Designing a minibinder against cytidine deaminase

The target is cytidine deaminase from Pseudomonadota: MTSPAPDLFAAALATRAHSHSPYSGFKVGAAIRSESGRIHAGCNVENAAYPQGQCAEATAIGLMVAAGDRRIVEIVVVGGEAGSGLMCTPCGGCRQRIREFAGPDTPIHVYDAGSHRRSFTLGELLPFSFGPDNLGF

The starting binder is: HHHHRRRVRRMARRLERYFMREINRMMREVQRRLDRNPRDPQAQYLYYDLEHMQVVLRHSSRNLRRTADEDWFYALRFLLRQFVMYMRSEIN

Predicted starting complex, target first:
């Protein structure tokens, strides 16, 4: 069985190593393939004032948009140590952030630092979502 | 020291139990909103935020028990207290 999006996994794993997570110790990396084919990778950035923290997916999306891209084709999230078997799906806020730039069939691959755990579609992770089309765009 | 490390491990287990109860309580509150309106978009992402924090808490608690780092215990507790306050404000 072939692990999905190995190039995205490599990028997400590399940026995960730079995570700023001194309060929880929970390191996350994310990597997005956008419509141009470019890869955008970011890690989580915790904050002493909890609500000011930023998830890895938000960092990756910010880089995607800053590069001029507006559509997520595929995303990998890496959240656990190698061999942990941890299933680190995106948090609710990040599922909503992904929805802004992605359709329901967009694949989301969840890895620990060593191996693929499971893939989802955005529609599976955020059914009945609120997005730009709900506002007439 | 062995006594210090044992104490920090006990504190970490109690921390996990306490905050897991708080998270489960909030998840039940959010679930009641979803039972009334399954298409409630705010309730959906609040539920997944709580679920995600369960994963973080289990992982962080396990690692804290392994390292027995007391300074890290206080940092994690502070993070979790802020999380609970924030989520309660969002839920009402």
């Amino acid at each position: 069985m072939t692990s999905p999006a190995p190039d995205l996994f490599a990028a997400a794993l590399a940026t995960r190593a730079h995570s700023h997570s001194p309060y929880s110790g929970f390191k996350v990396g994310a990597a997005i393939r956008s419509e141009s084919g470019r890869i955008h990778a970011g890690c989580n950035v915790e904050n002493a004032a909890y609500p000011q923290g930023q998830c890895a997916e938000a960092t990756a999306i910010g880089l995607m948009v800053a590069a001029g891209d507006r559509r997520i084709v595929e995303i990998v999230v890496v959240g656990g140590e190698a061999g942990s078997g941890l299933m680190c799906t995106p948090c609710g806020g990040c599922r909503q952030r992904i929805r802004e730039f992605a359709g329901p069939d967009t694949p989301i691959h969840v890895y620990d630092a060593g191996s693929h755990r499971r893939s989802f579609t955005l529609g599976e992770l955020l059914p009945f979502s609120f997005g730009p089309d709900n506002l007439g765009f | 020291h062995h006594h210090h490390r044992r104490r920090v491990r006990r504190m970490a287990r109690r921390l996990e139990r306490y905050f897991m109860r708080e998270i489960n309580r909030m998840m039940r509150e959010v679930q009641r909103r979803l039972d009334r309106n399954p298409r409630d978009p705010q309730a959906q992402y609040l539920y997944y935020d709580l679920e995600h924090m369960q994963v973080v808490l289990r992982h962080s608690s396990r690692n804290l028990r392994r390292t027995a780092d007391e300074d890290w215990f206080y940092a994690l507790r502070f993070l979790l207290r802020q999380f609970v306050m924030y989520m309660r404000s969002e839920i009402n």

All structures and binding effects described here come from computer modelling, and none has been measured.

The first design makes the swap Q82P in the binder's third helix, where Q82 hydrogen-bonds to the backbone of target A48 and Y50 and rests against target A49 and Y50. Predicted binding is weaker. Proline only grazes Y50, cannot replace those hydrogen bonds and probably strains the helix. The starting sequence remains the baseline, the best design so far.

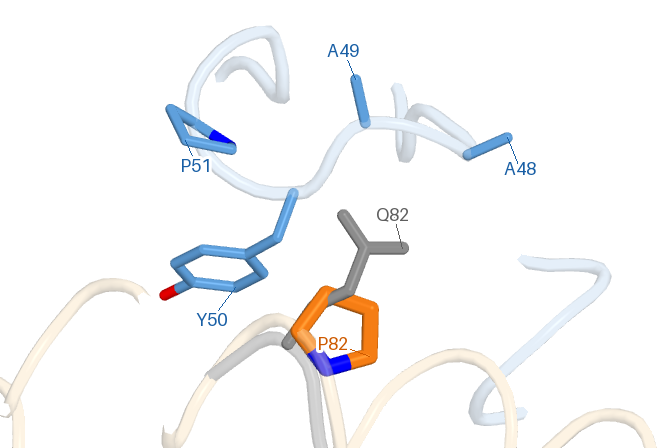
Q82P near target A48, A49 and Y50, with the old side chain in gray, the new one in orange and target residues in blue. In every panel, a dashed line is a polar contact in that particular model; the text follows the consensus of the predictions, so the two can differ.

In the same helix, A75R replaces an alanine that touches target Y23. This swap is expected to enhance affinity. Arginine keeps the Y23 contact and adds a hydrogen bond to the backbone of target P22, likely because it is long enough to lie along the ring and still reach a carbonyl. A75R enters the baseline.

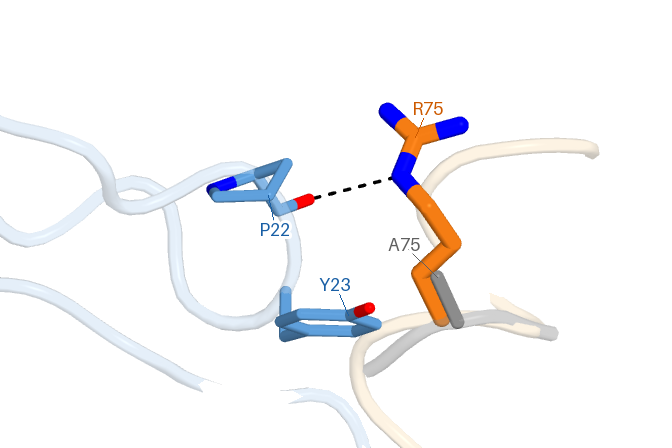
A75R beside target P22 and Y23.

The next design pairs Q44F in the second helix with F83G in the third. Q44 touches target F128 and hydrogen-bonds to its backbone, while F83 lies against target Y50. Computed binding goes down. F44 shifts to target L126 and P127 without the hydrogen bond, and glycine leaves little contact with Y50. Either loss could be responsible, and neither swap is kept.

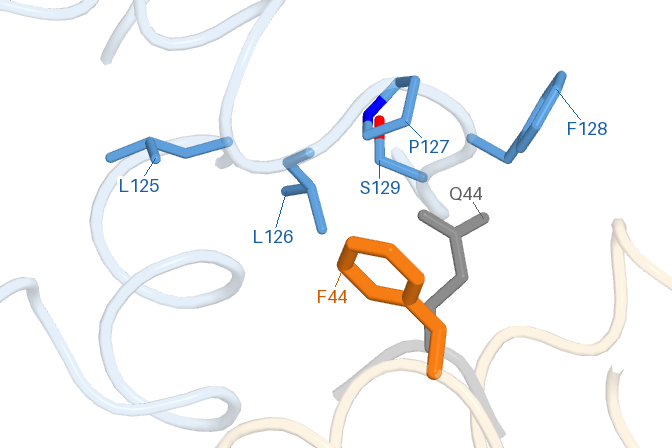
Q44F near target L126, P127 and F128.

Y48L and R75A are made together. Binder Y48, in the second helix, contacts target R95 and L126, and R75 holds target P22 and Y23. Predicted affinity falls sharply. Leucine meets target G92 and R95, alanine gives up the P22 bond, and binder P41 and Q44 lose their hold on target F130 and F128. Undoing A75R probably explains part of the drop, but the shares cannot be separated. The baseline stands.

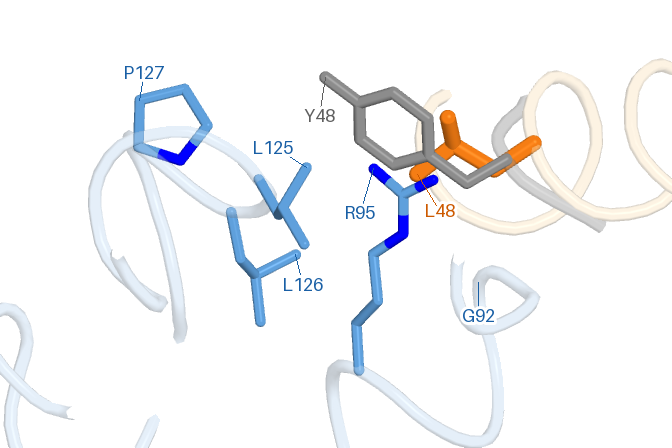
Y48L near target G92, R95 and L126.

Y48W alone puts a larger ring in place of the tyrosine that meets target R95 and L126. Predicted binding is about the same. Tryptophan still lies against R95, although the L126 contact and a salt bridge from binder E51 to R95 disappear. Either aromatic face seems to suit the arginine, and the baseline keeps tyrosine.

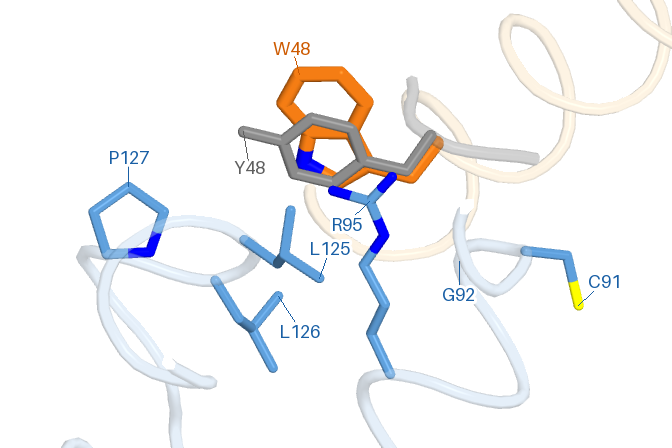
Y48W near target R95 and L126.

Another design combines R39F, at a loop residue touching target F128, with H52N in the second helix. H52 contacts target C91 and hydrogen-bonds to the backbone of target T89. The pair is predicted to bind worse and is dropped. F39 still meets F128 and N52 still meets C91, but the T89 bond is gone. Asparagine may be too short to make it, though R39F could also contribute.

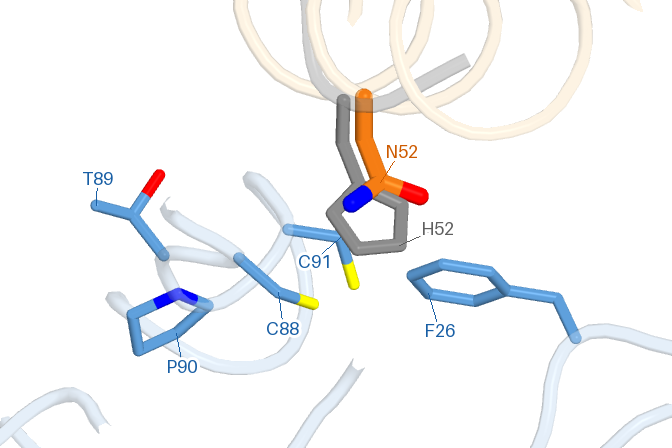
H52N near target T89 and C91.

D49A removes a carboxylate from the second helix that hydrogen-bonds to the backbone of target G92 and G93. The swap is expected to reduce affinity. Alanine merely brushes G92, and nearby contacts rearrange. Exposed backbone NH groups in a glycine-rich stretch are good partners for aspartate, and a methyl group cannot accept their hydrogen bonds, which likely explains the loss. D49 stays.

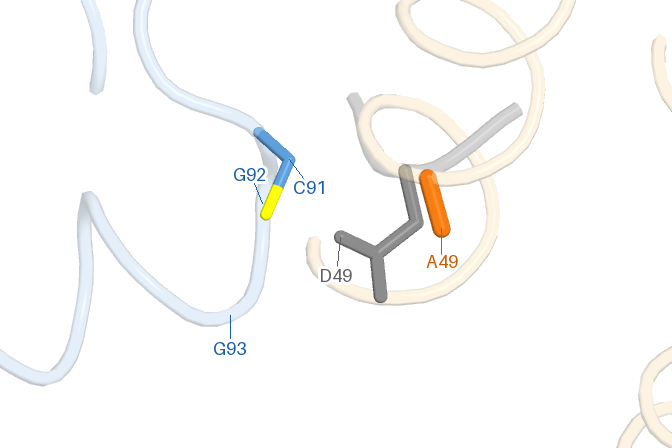
D49A beside target G92 and G93.

P41F and Q82L come next. P41, early in the second helix, touches target F130, and Q82 bonds to the backbone of target A48 and Y50. Computed binding goes down, so both are discarded. F41 spreads across target F128, S129 and F130, while leucine makes only faint contact and no hydrogen bonds. The result fits a preference for a polar residue at 82, but does not isolate it.

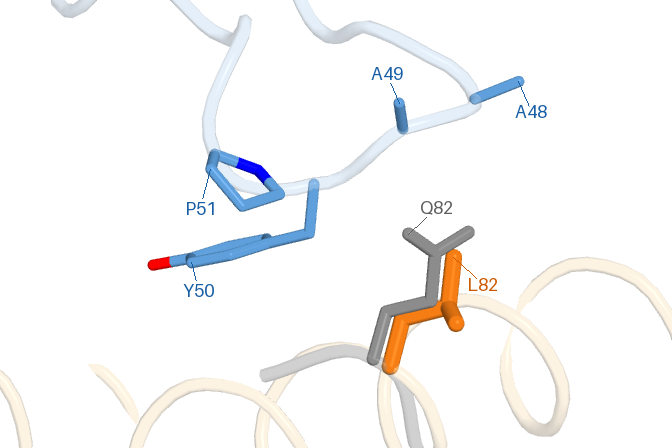
Q82L near target A48, A49 and Y50.

N63Q lengthens a residue in the second helix that hydrogen-bonds to target E81. Predicted affinity holds level. Glutamine finds no lasting contact, and binder H59 also loses its bond to E81. These bonds apparently add little, perhaps because water competes well for the glutamate. The baseline retains N63.

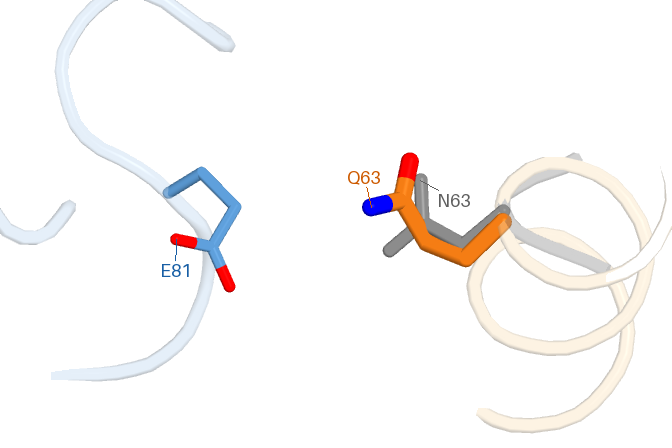
N63Q near target E81.

Two swaps in the second helix follow, Y48S and V56M. Y48 lies against target R95 and L126, and V56 against target F26. This design is predicted to bind worse. Serine hydrogen-bonds to R95 and methionine reaches target S24 as well as F26, yet binder P41 and Q44 lose their contacts, as in the design with Y48L. A large ring at 48 may support that end of the interface, though V56M could share the blame. Neither is carried forward.

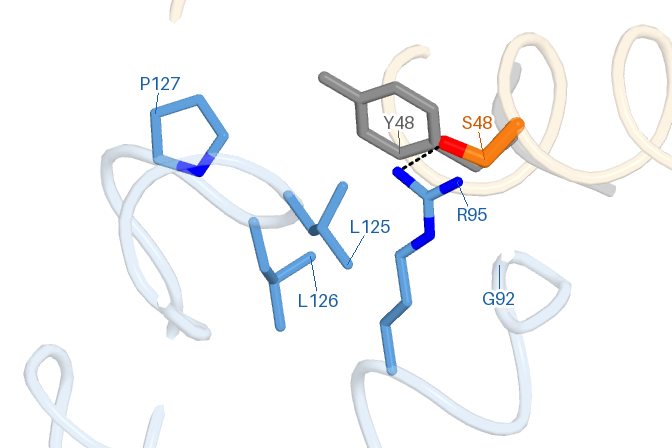
Y48S near target R95 and L126.

R75V puts a short, branched side chain where arginine engages target P22 and Y23. Predicted binding is much weaker. Valine hardly reaches Y23 and makes no bond to P22, and the binder's bonds to target E81 vanish too. Lost reach and valine's poor fit in helices are plausible causes. R75 stays.

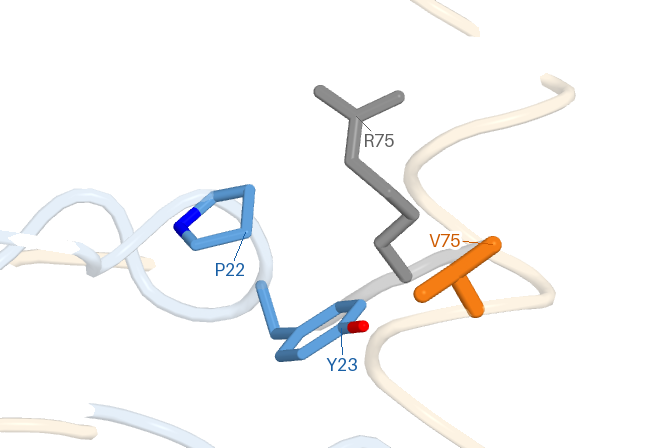
R75V beside target P22 and Y23.

The next design combines M53V and R75I. M53, in the second helix, touches target Y50, and R75 again holds target P22 and Y23. Computed binding goes down steeply, and both swaps are rejected. The model cannot place this binder reliably, so no contacts explain the result. It agrees with the other replacements of R75, but M53V may matter as well.

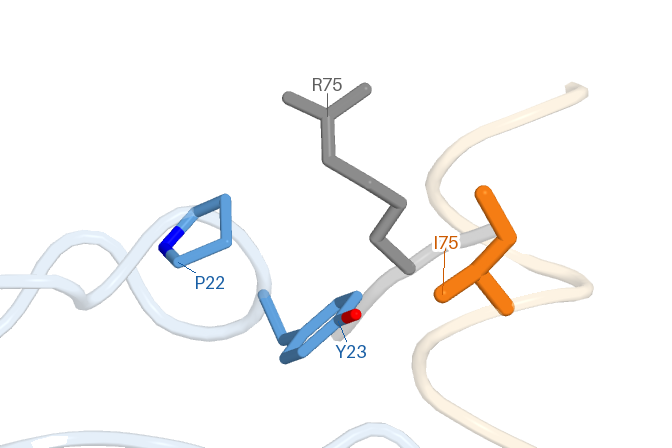
R75I with target P22 and Y23.

V56D introduces a charge where valine sits against the ring of target F26. It is expected to reduce affinity greatly. Again the binding position is too uncertain to read contacts from. A likely reason is the cost of stripping water from a carboxylate next to a nonpolar ring. The baseline keeps V56.

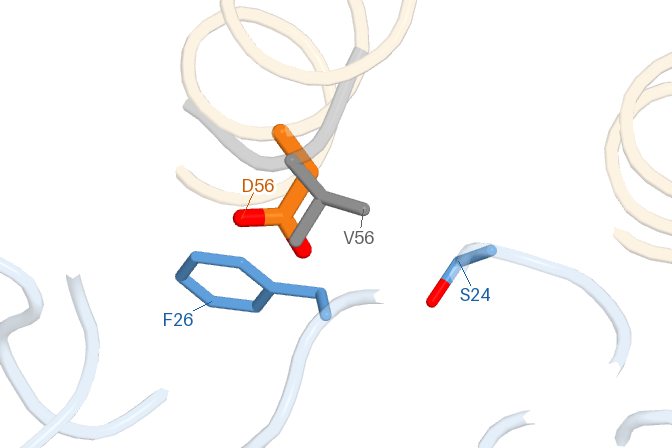
V56D with target S24 and F26.

H52K and L79F change both contact helices. H52 touches target C91 and bonds to the backbone of target T89, while L79 sits among target Y23, S24 and Y50. Predicted affinity rises. Lysine preserves the histidine's contacts and adds target F26, and phenylalanine preserves the leucine's and adds target E46. Both may fill their sites more completely, but neither can take sole credit. The pair joins A75R in the baseline.

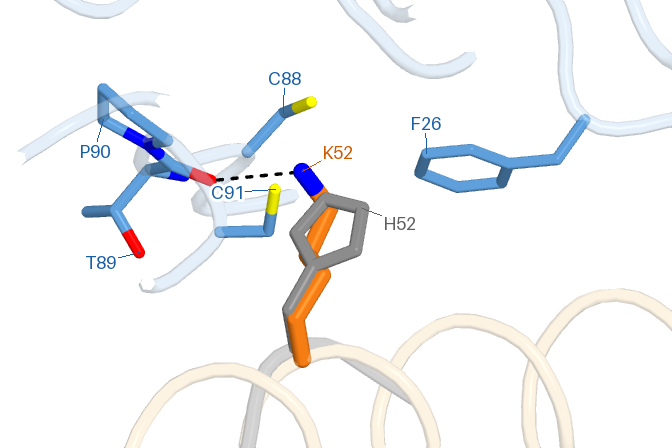
H52K near target F26, T89 and C91.

Y45E replaces a tyrosine in the second helix that touches target G92. Computed binding is essentially unchanged. Glutamate contacts both G92 and G93, while binder K52 loses touch with target F26. The ring at 45 seems dispensable, but with no gain the swap is not adopted.

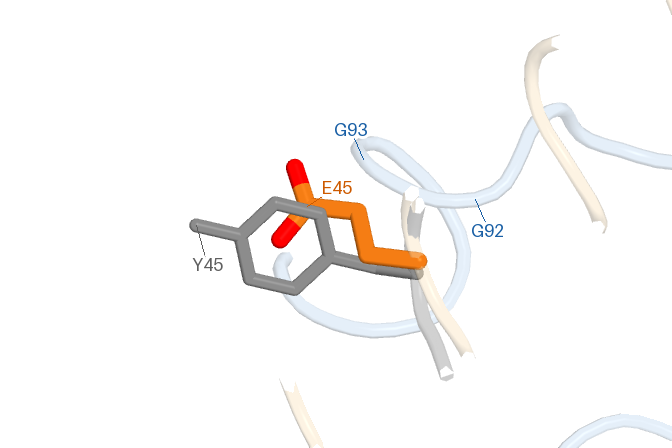
Y45E beside target G92 and G93.

Y86H, late in the third helix, shrinks a ring that rests on target Y50 and P51. The design is predicted to bind about as well as the baseline. Histidine keeps both contacts, suggesting that a smaller flat ring is enough here. Y86 is retained.

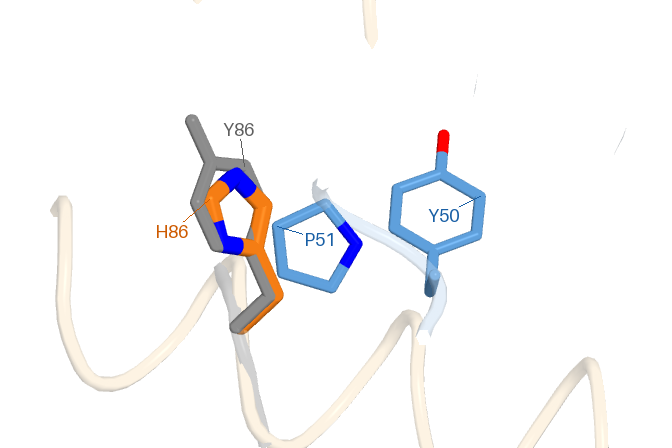
Y86H beside target Y50 and P51.

P41N replaces the proline that touches target F130. Predicted affinity shows no clear change. Asparagine only skims target F128, S129 and F130, so close contact from this position appears to matter little. The baseline is left as it is.

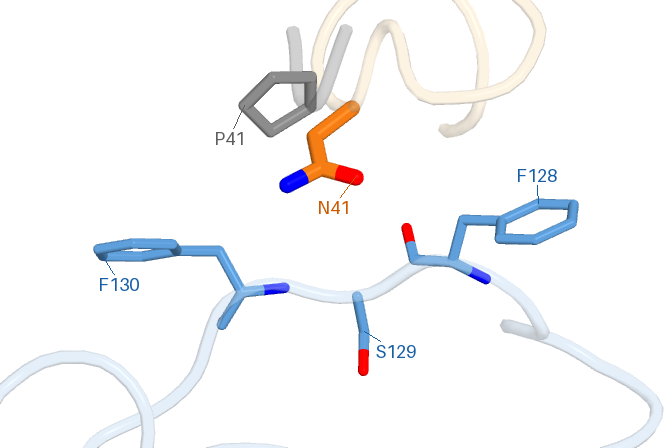
P41N near target F128, S129 and F130.

K52I swaps out the lysine that contacts target F26 and C91 and bonds to the backbone of target T89. Predicted binding is weaker. Isoleucine meets target C88 and C91 but cannot bond to T89, and binder D49 loses its bond to target G93. New contacts from binder Y45 to target Q96 do not compensate. Position 52 probably needs a hydrogen-bond donor with enough reach, and K52 stays.

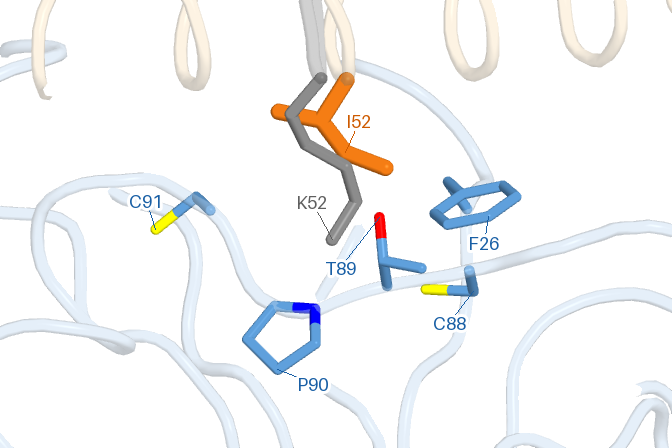
K52I near target C88, T89 and C91.

The best design carries H52K, A75R and L79F, and is predicted to bind far better than the starting binder: HHHHRRRVRRMARRLERYFMREINRMMREVQRRLDRNPRDPQAQYLYYDLEKMQVVLRHSSRNLRRTADEDWFYRLRFFLRQFVMYMRSEIN

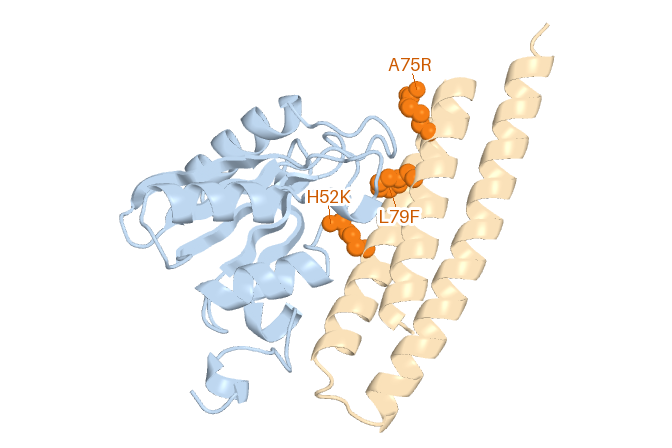
The final complex, with the target in pale blue, the binder in pale orange and side chains that differ from the start as orange spheres.

For this target, the predictions favor side chains that reach exposed backbone, surrounded by nonpolar contact with aromatic rings. On the binder, the clearest cases are arginine at 75 for target P22 and Y23, aspartate at 49 for target G92 and G93, and a nonpolar residue at 56 for target F26. Position 52 appears to need a long donor for target T89, with lysine there favored in combination with phenylalanine at 79. Paired swaps suggest, less firmly, keeping a large aromatic at 48 against target R95, glutamine at 44, and M53 and F83 against target Y50. Glutamine at 82 is also favored over proline, although it makes no steady contact in the final model.

Binder positions 41, 45, 63 and 86 tolerate the single swaps tried. The predictions argue against short or branched nonpolar residues at 75, a negative charge at 56, proline at 82, and nonpolar replacements that remove the backbone hydrogen bonds made from 49 and 52.